Engineer: The target is an anti-anti-sigma factor from Legionella.

Target sequence: MNSSSFIPAEHLLFTTVEAERKRLLDYCCSSTGKLLTIDLNKVSQCDSAGLAFLIEFKRLARIYNKQGKIKGITNAIFALAEFCGVDQILVEEHQE

Starting minibinder: MAKEAFEEARRLFEEVSERLEKKAKKKGISRKLSRFAILFAQQGNKVAEEEEEDPEEVVKNLRFNVRLLSNIVDYLSN

Predicted starting complex, target first:
Amino acid sequence: MNSSSFIPAEHLLFTTVEAERKRLLDYCCSSTGKLLTIDLNKVSQCDSAGLAFLIEFKRLARIYNKQGKIKGITNAIFALAEFCGVDQILVEEHQE
Amino acid sequence: MAKEAFEEARRLFEEVSERLEKKAKKKGISRKLSRFAILFAQQGNKVAEEEEEDPEEVVKNLRFNVRLLSNIVDYLSN
């Protein structure tokens, strides 16, 4: 019934990721099913702390024995991720 | 106060970066992970140098981000 995505605030930055992580943890704990999804379509700014937040999402999904999918990755976010060497982690997903 | 948190963050970032670099050499993982650590530290320094509206909030923010980095290093190391 609730196969909702987590939708971050439009800024995933050094100064905002603490609040976003609290919301993300609630989502991960309360979500049912084996798939967790973050939808980045609303995100307009993402720095290295924002990347760390996305990787933290992957870590949390593994801890809760679930799969973490990230969708809506913009060209800007992907370019930063590639520069930092974490682009493959962000785009990894399981095809059904 | 912000200065002390930044120096703690620097020590943790250096330690974490060394572990990632060693693991990357063994597995052939991208050396770009040091760029990640450098960018993170640069952003922390920028936050520490910004206006002094609430030094306790700045220190809290820096400490959270150090823990965040430590968490993802553990994930990337496995």
């Amino acid at each position: 019934m609730n196969s909702s995505s987590f939708i971050p605030a439009e800024h995933l930055l050094f100064t905002t990721v603490e609040a976003e992580r609290k919301r993300l943890l609630d989502y991960c704990c309360s979500s049912t099913g084996k798939l967790l999804t973050i939808d980045l379509n609303k995100v307009s700014q993402c720095d290295s702390a924002g990347l760390a937040f996305l990787i933290e999402f992957k870590r949390l999904a593994r801890i809760y024995n679930k799969q973490g999918k990230i969708k809506g990755i913009t060209n800007a976010i992907f370019a930063l991720a590639e520069f930092c060497g974490v682009d493959q982690i962000l785009v990894e997903e399981h095809q059904e | 106060m912000a200065k002390e948190a930044f120096e703690e963050a620097r020590r943790l970032f250096e330690e974490v970066s060394e572990r990632l670099e060693k693991k990357a050499k063994k597995k052939g993982i991208s050396r770009k992970l040091s760029r990640f650590a450098i960018l993170f530290a640069q952003q922390g320094n920028k936050v520490a140098e910004e206006e002094e509206e609430d030094p306790e909030e700045v220190v809290k923010n820096l400490r959270f981000n150090v823990r965040l980095l430590s968490n993802i290093v553990d994930y990337l190391s496995n």

Analyst: All structures and binding outcomes here are computer predictions, not measurements.

Engineer: The first round is L68K. Binder L68, in helix 3, rests against target A52 and E56. Is this favourable or unfavourable for binding?

Analyst: Strongly unfavourable, the model predicts, and no reliable bound arrangement emerges. Despite the acidic E56 nearby, the likely problem is burying a charge where leucine covered a small hydrophobic patch.

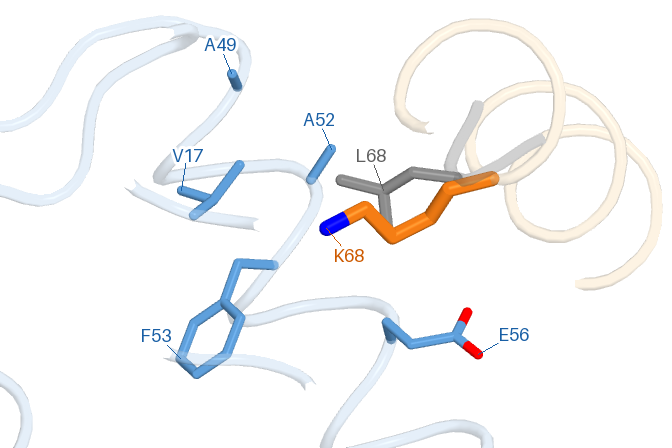
L68K beside target A52, F53 and E56, with the old side chain gray, the new one orange and target residues blue. These views use one predicted model apiece and draw its polar contacts as dashes; the text follows the consensus of the predictions, so the two can differ.

Engineer: Next come L39E and L68E together. Binder L39, in helix 2, touches target F83, and L68 touches target A52 and E56. Which way do they push binding?

Analyst: Sharply downward in the prediction, again without a trustworthy pose. Either mutation could be responsible, but both charges have now fared poorly at 68, suggesting it needs a nonpolar side chain.

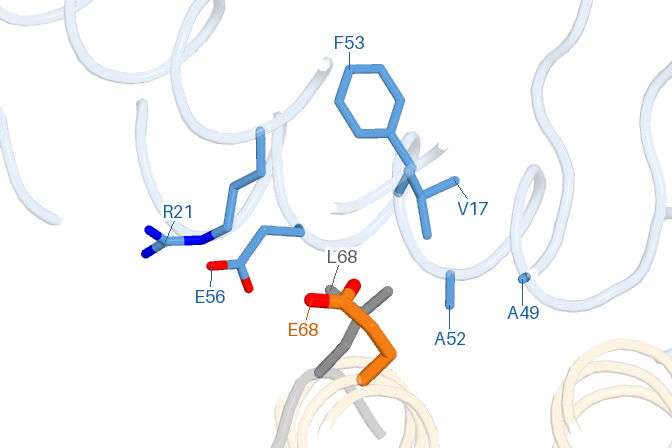
L68E near target A52, F53 and E56, with the variant laid onto the earlier design's pose.

Engineer: Binder F36, in helix 2, nestles among target S48, L51, A52, I55, C84 and V86. Does F36Y tighten or loosen the modelled complex?

Analyst: Neither; it is about the same, so F36 stays. Tyrosine keeps much of the packing and hydrogen-bonds to the backbone of target S48 and A52. Elsewhere, binder K60 loses its salt bridge to target E18, so gains and losses may cancel.

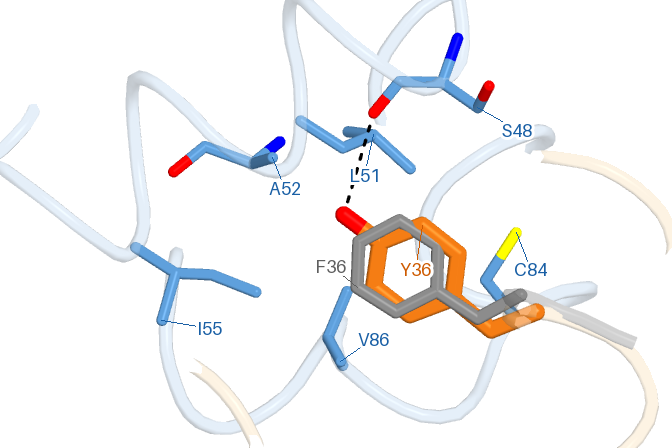
F36Y among target S48, L51, A52, I55, C84 and V86.

Engineer: Binder F40, also in helix 2, lies against target F14, S48, A49 and A52. Does F40Y improve binding over the working design?

Analyst: Yes, predicted binding improves, and Y40 joins the working design. The ring touches the same residues, so the contacts don't explain the gain. The hydroxyl may simply suit a partly polar setting.

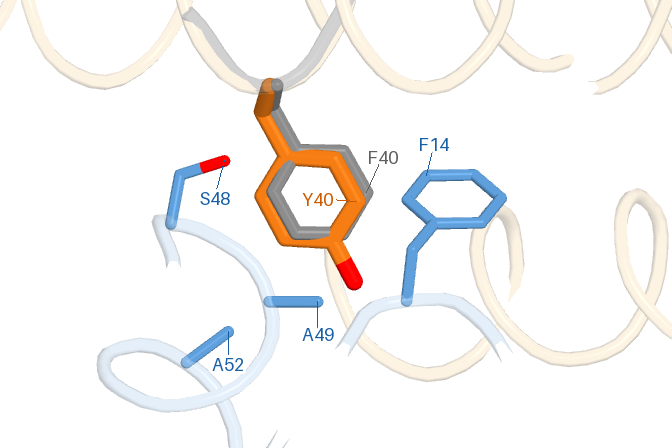
F40Y against target F14, S48, A49 and A52.

Engineer: Now L33I with E53Y. Binder L33, in helix 2, only grazes target C84, G85 and V86, and binder E53, in a loop, has no lasting contact. Is the pair likely to make the binder stickier?

Analyst: Yes, it is predicted to be stickier, and both are kept. I33 remains marginal, while Y53 reaches target T15, and binder Y75 gains a backbone hydrogen bond to target R62. The ring may extend the interface, though neither mutation can be credited separately.

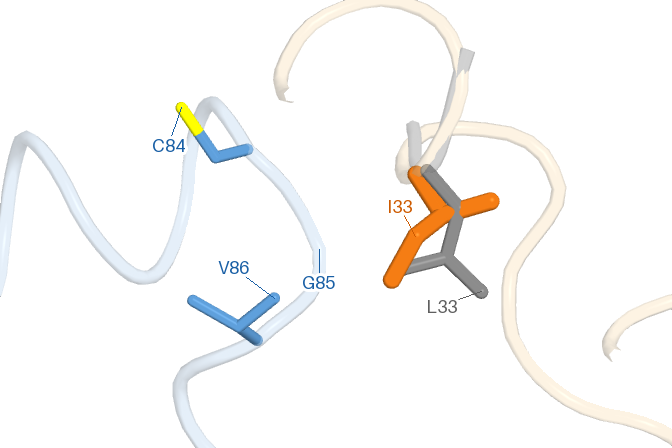
L33I near target C84, G85 and V86.

Engineer: Binder Y75, in helix 3, lies along target I55, K58, R59 and R62, hydrogen-bonding to R62. Does Y75F favour or disfavour binding?

Analyst: It heavily disfavours predicted binding. Phenylalanine keeps those neighbours and adds target I89, but the hydrogen bonds to R62 vanish, as does the one from binder N71 to target E56. This charged stretch seems to need polar bonding as well as a ring.

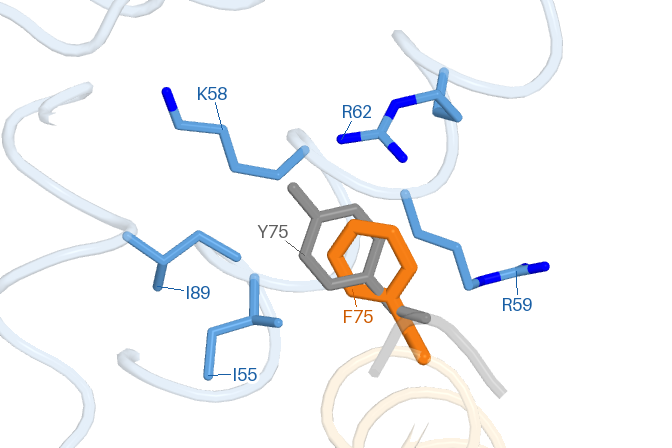
Y75F beside target I55, K58, R59, R62 and I89.

Engineer: Binder N71, a turn earlier, makes that bond to target E56 and touches R59. Is N71F favourable or unfavourable?

Analyst: Very unfavourable in the model. The ring leaves E56 and lies against target I55, K58, R59 and R62, while binder Y75 loses K58 and its backbone bond to R62. Phenylalanine appears to crowd the tyrosine from its place.

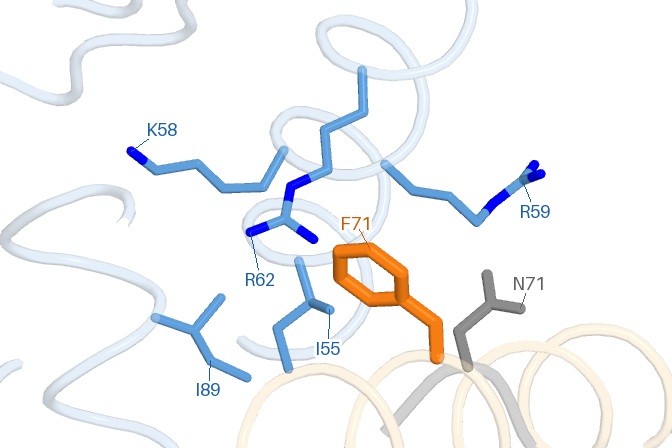
N71F near target I55, K58, R59 and R62, with the old binder laid onto the new pose.

Engineer: Binder K32, in helix 2, leans on target G85. In which direction does K32H move binding?

Analyst: Steeply downward, by prediction. Histidine touches target C84 as well as G85, but binder F36 loses target V86, Y40 loses target S48, and N71 loses its bond to target E56. A short, rigid ring may disturb the fit where flexible lysine does not.

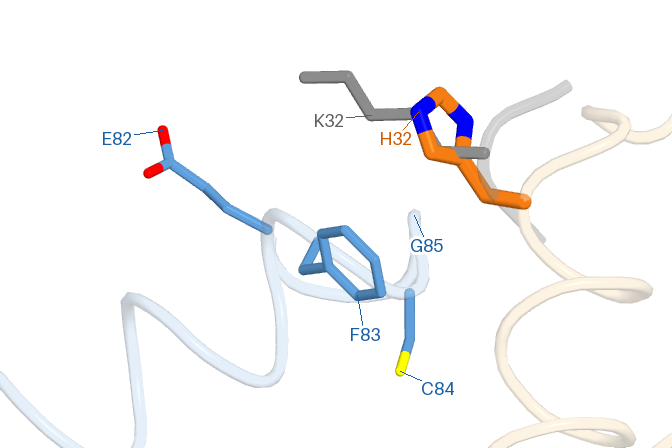
K32H beside target F83, C84 and G85.

Engineer: This round combines K32R and N71R, replacing the binder residues that touch target G85 and target E56 and R59, respectively. Does the modelled complex tighten or loosen?

Analyst: It loosens. R32 still touches G85. R71 forms a salt bridge with E56, but sits near the positive target R21 and R59, and binder Y75 loses its hydrogen bonds to target R62. Those costs may outweigh the bridge, although R32 could also contribute.

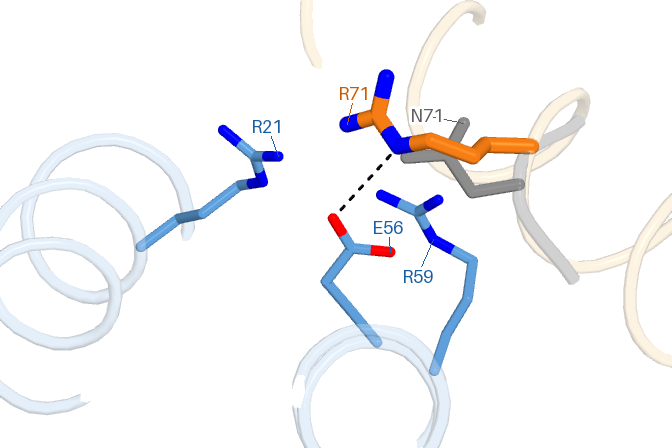
N71R among target R21, E56 and R59.

Engineer: Next are Q43F and N78L. Binder Q43, in helix 2, touches target F14 and D47, and the terminal N78 just brushes target R62. Is binding better than in the working design?

Analyst: No, predicted binding declines. F43 keeps D47 but loses F14, while L78 settles against R62 and binder Y75 loses its backbone bond there. Both mutations put hydrophobic groups beside charges, and this round cannot separate them.

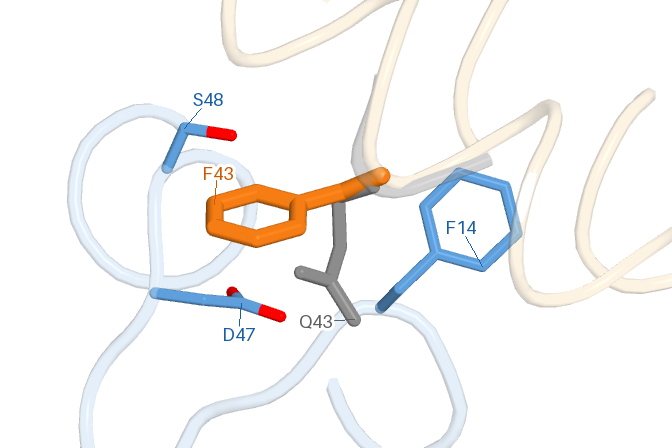
Q43F near target F14, D47 and S48.

Engineer: Take Q43F alone, replacing the glutamine beside target F14 and D47. Is the binder likely to be stickier?

Analyst: No, it is expected to be far less sticky. The ring meets target D47 and S48, a polar spot where it cannot hydrogen-bond, and again loses F14. So Q43F is costly by itself, and N78L may have softened the previous decline.

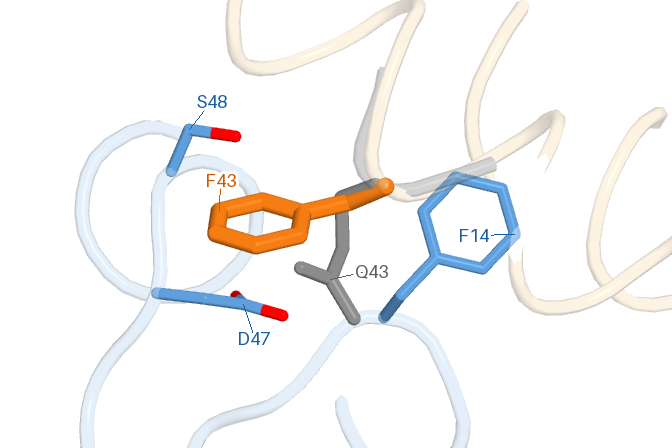
Q43F alone, beside target F14, D47 and S48.

Engineer: Binder L12, in helix 1, makes no consistent contact with the target. Does L12A favour or disfavour binding?

Analyst: It favours binding in the model and is carried forward. Alanine makes no steady contact either, so the interface offers no explanation. An effect on how the binder's helices pack is possible.

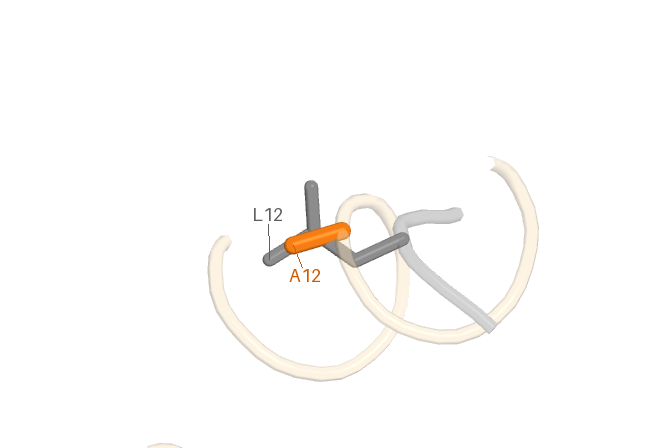
L12A, with no target residue close enough to be drawn.

Engineer: Now Y40V with F64R. Binder Y40 covers target F14, S48, A49 and A52, with a backbone hydrogen bond involving S48. Binder F64, in helix 3, lies on target V17, E18 and R21. Favourable or unfavourable?

Analyst: Highly unfavourable as predicted, with no dependable pose. Valine probably leaves a gap, and arginine would bring positive charge toward R21, even with E18 nearby. Either lost ring could be decisive.

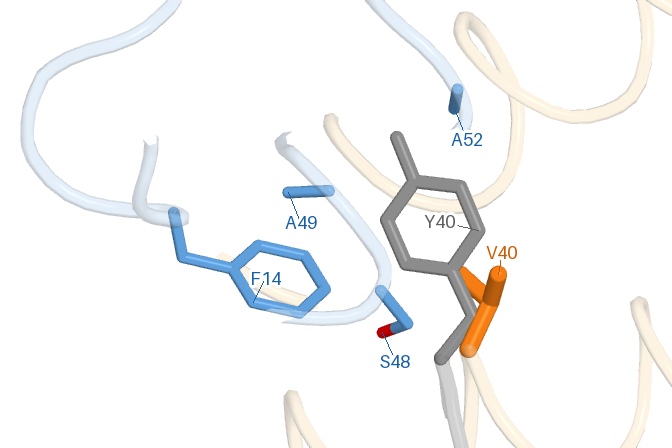
Y40V with target F14, S48, A49 and A52.

Engineer: Binder F36 currently contacts target S48, L51, A52, C84 and V86. Where does F36I push binding?

Analyst: A long way down, the model says. Isoleucine retains only C84. Since tyrosine was tolerated, this pocket seems to need the reach of an aromatic ring; being hydrophobic is not enough.

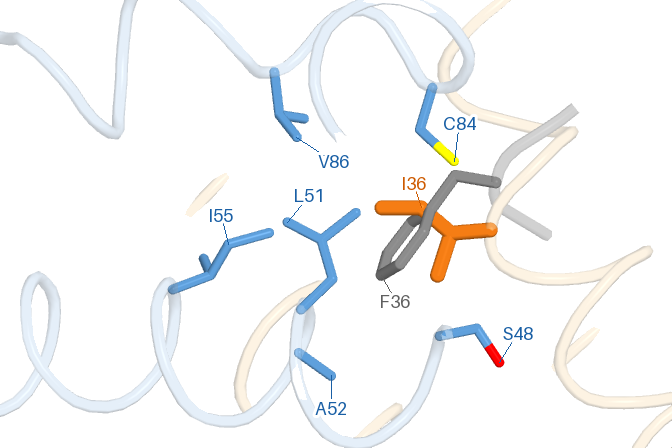
F36I among target S48, L51, A52, I55, C84 and V86.

Engineer: Consider R35F with I72M. Binder R35, in helix 2, rests on target F83 and hydrogen-bonds to its backbone. Binder I72, in helix 3, touches target A52 and I55. Is the modelled complex tighter or looser?

Analyst: Much looser. F35 still touches F83 but cannot make the hydrogen bond, and M72 keeps I55 while losing A52. The missing polar anchor, the poorer packing or both could be the cause.

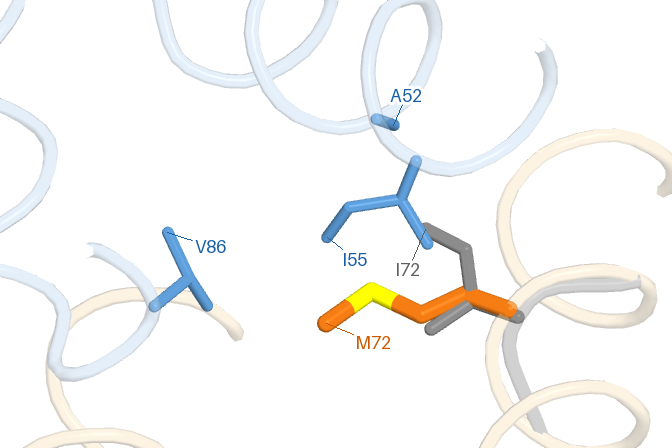
I72M near target A52, I55 and V86.

Engineer: Binder V47, in helix 2, sits against target F14 and T15. Does V47W improve on the working design's binding?

Analyst: No, computed binding falls substantially. Tryptophan finds no new partners, and binder Y40 loses its backbone bond with target S48. The bulky ring may wedge the surfaces apart.

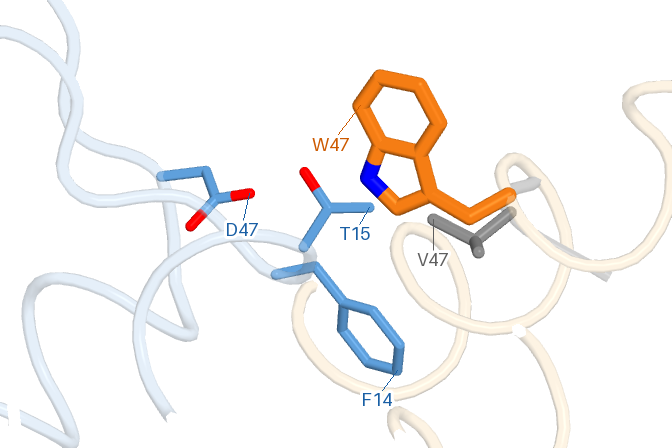
V47W beside target F14, T15 and D47.

Engineer: This round pairs N65L and Y75L. Binder N65, in helix 3, touches target F14 and hydrogen-bonds to its backbone. Y75 spans target I55, K58, R59 and R62, bonding to R62. Is the result likely stickier?

Analyst: No, much less sticky by prediction. L65 has no stable contact. L75 keeps K58 and R59 and reaches target I89, but gives up I55 and R62. Losing the R62 bonds echoes Y75F, so the share due to N65L is unclear.

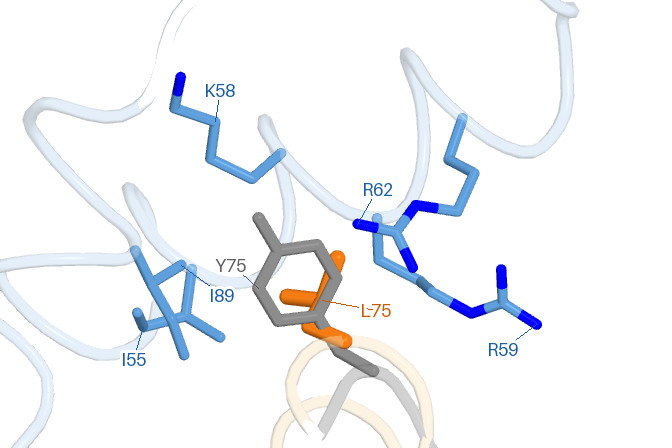
Y75L near target I55, K58, R59, R62 and I89, with the old binder laid onto the new pose.

Engineer: Now Q43D with N61S. Binder Q43 at this point touches target F14, as does N61 in helix 3. Does the pair favour or disfavour binding?

Analyst: It favours predicted binding, and both are kept. S61 stays on F14. D43 hydrogen-bonds to the side chain and backbone of target S48, despite lying against the like-charged target D47. Those bonds may outweigh the repulsion, but neither mutation is isolated.

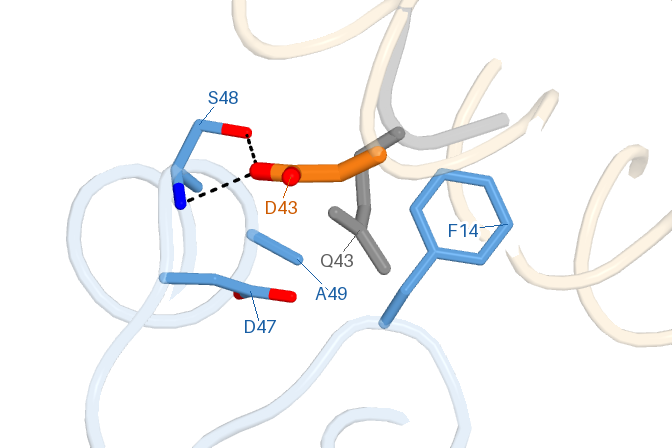
Q43D beside target F14, D47, S48 and A49.

Engineer: Which design is best overall?

Analyst: The one carrying L12A, L33I, F40Y, Q43D, E53Y and N61S. It is predicted to bind far better than the start, with a confidently modelled interface.

Final sequence: MAKEAFEEARRAFEEVSERLEKKAKKKGISRKISRFAILYAQDGNKVAEEEEYDPEEVVKSLRFNVRLLSNIVDYLSN

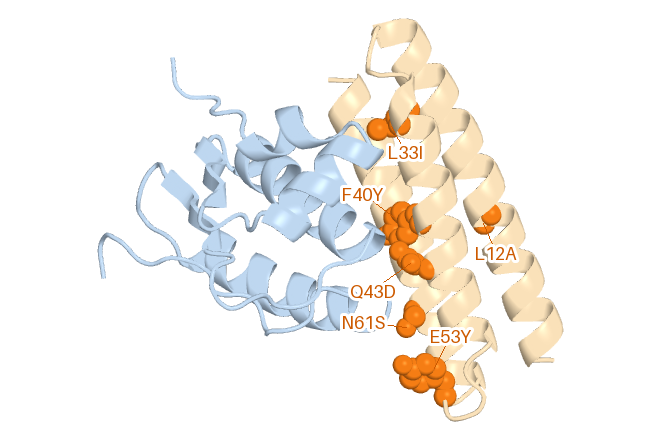
The final complex, with the target pale blue, the binder pale orange and side chains that differ from the start as orange spheres.

Engineer: What does this target want from a binder?

Analyst: The predictions favour a hydrophobic centre built from binder helices 2 and 3. That means an aromatic ring at 36 by target L51, A52 and C84, tyrosine at 40 by target F14 and A49, and leucine at 68 over target A52. Binder F64 and I72 seem worth keeping, though they were changed only in pairs.

Around that centre, they favour hydrogen bonds: binder Y75 to target R62, N71 to target E56 and, less certainly, D43 to target S48 and R35 and N65 to the backbone of target F83 and F14. Lysine suits binder position 32, and compact valine suits 47.

They disfavour charge at 68, smaller side chains replacing the central rings, bulky rings at 43, 47 or 71, and trading hydrogen bonds for extra hydrophobic contact.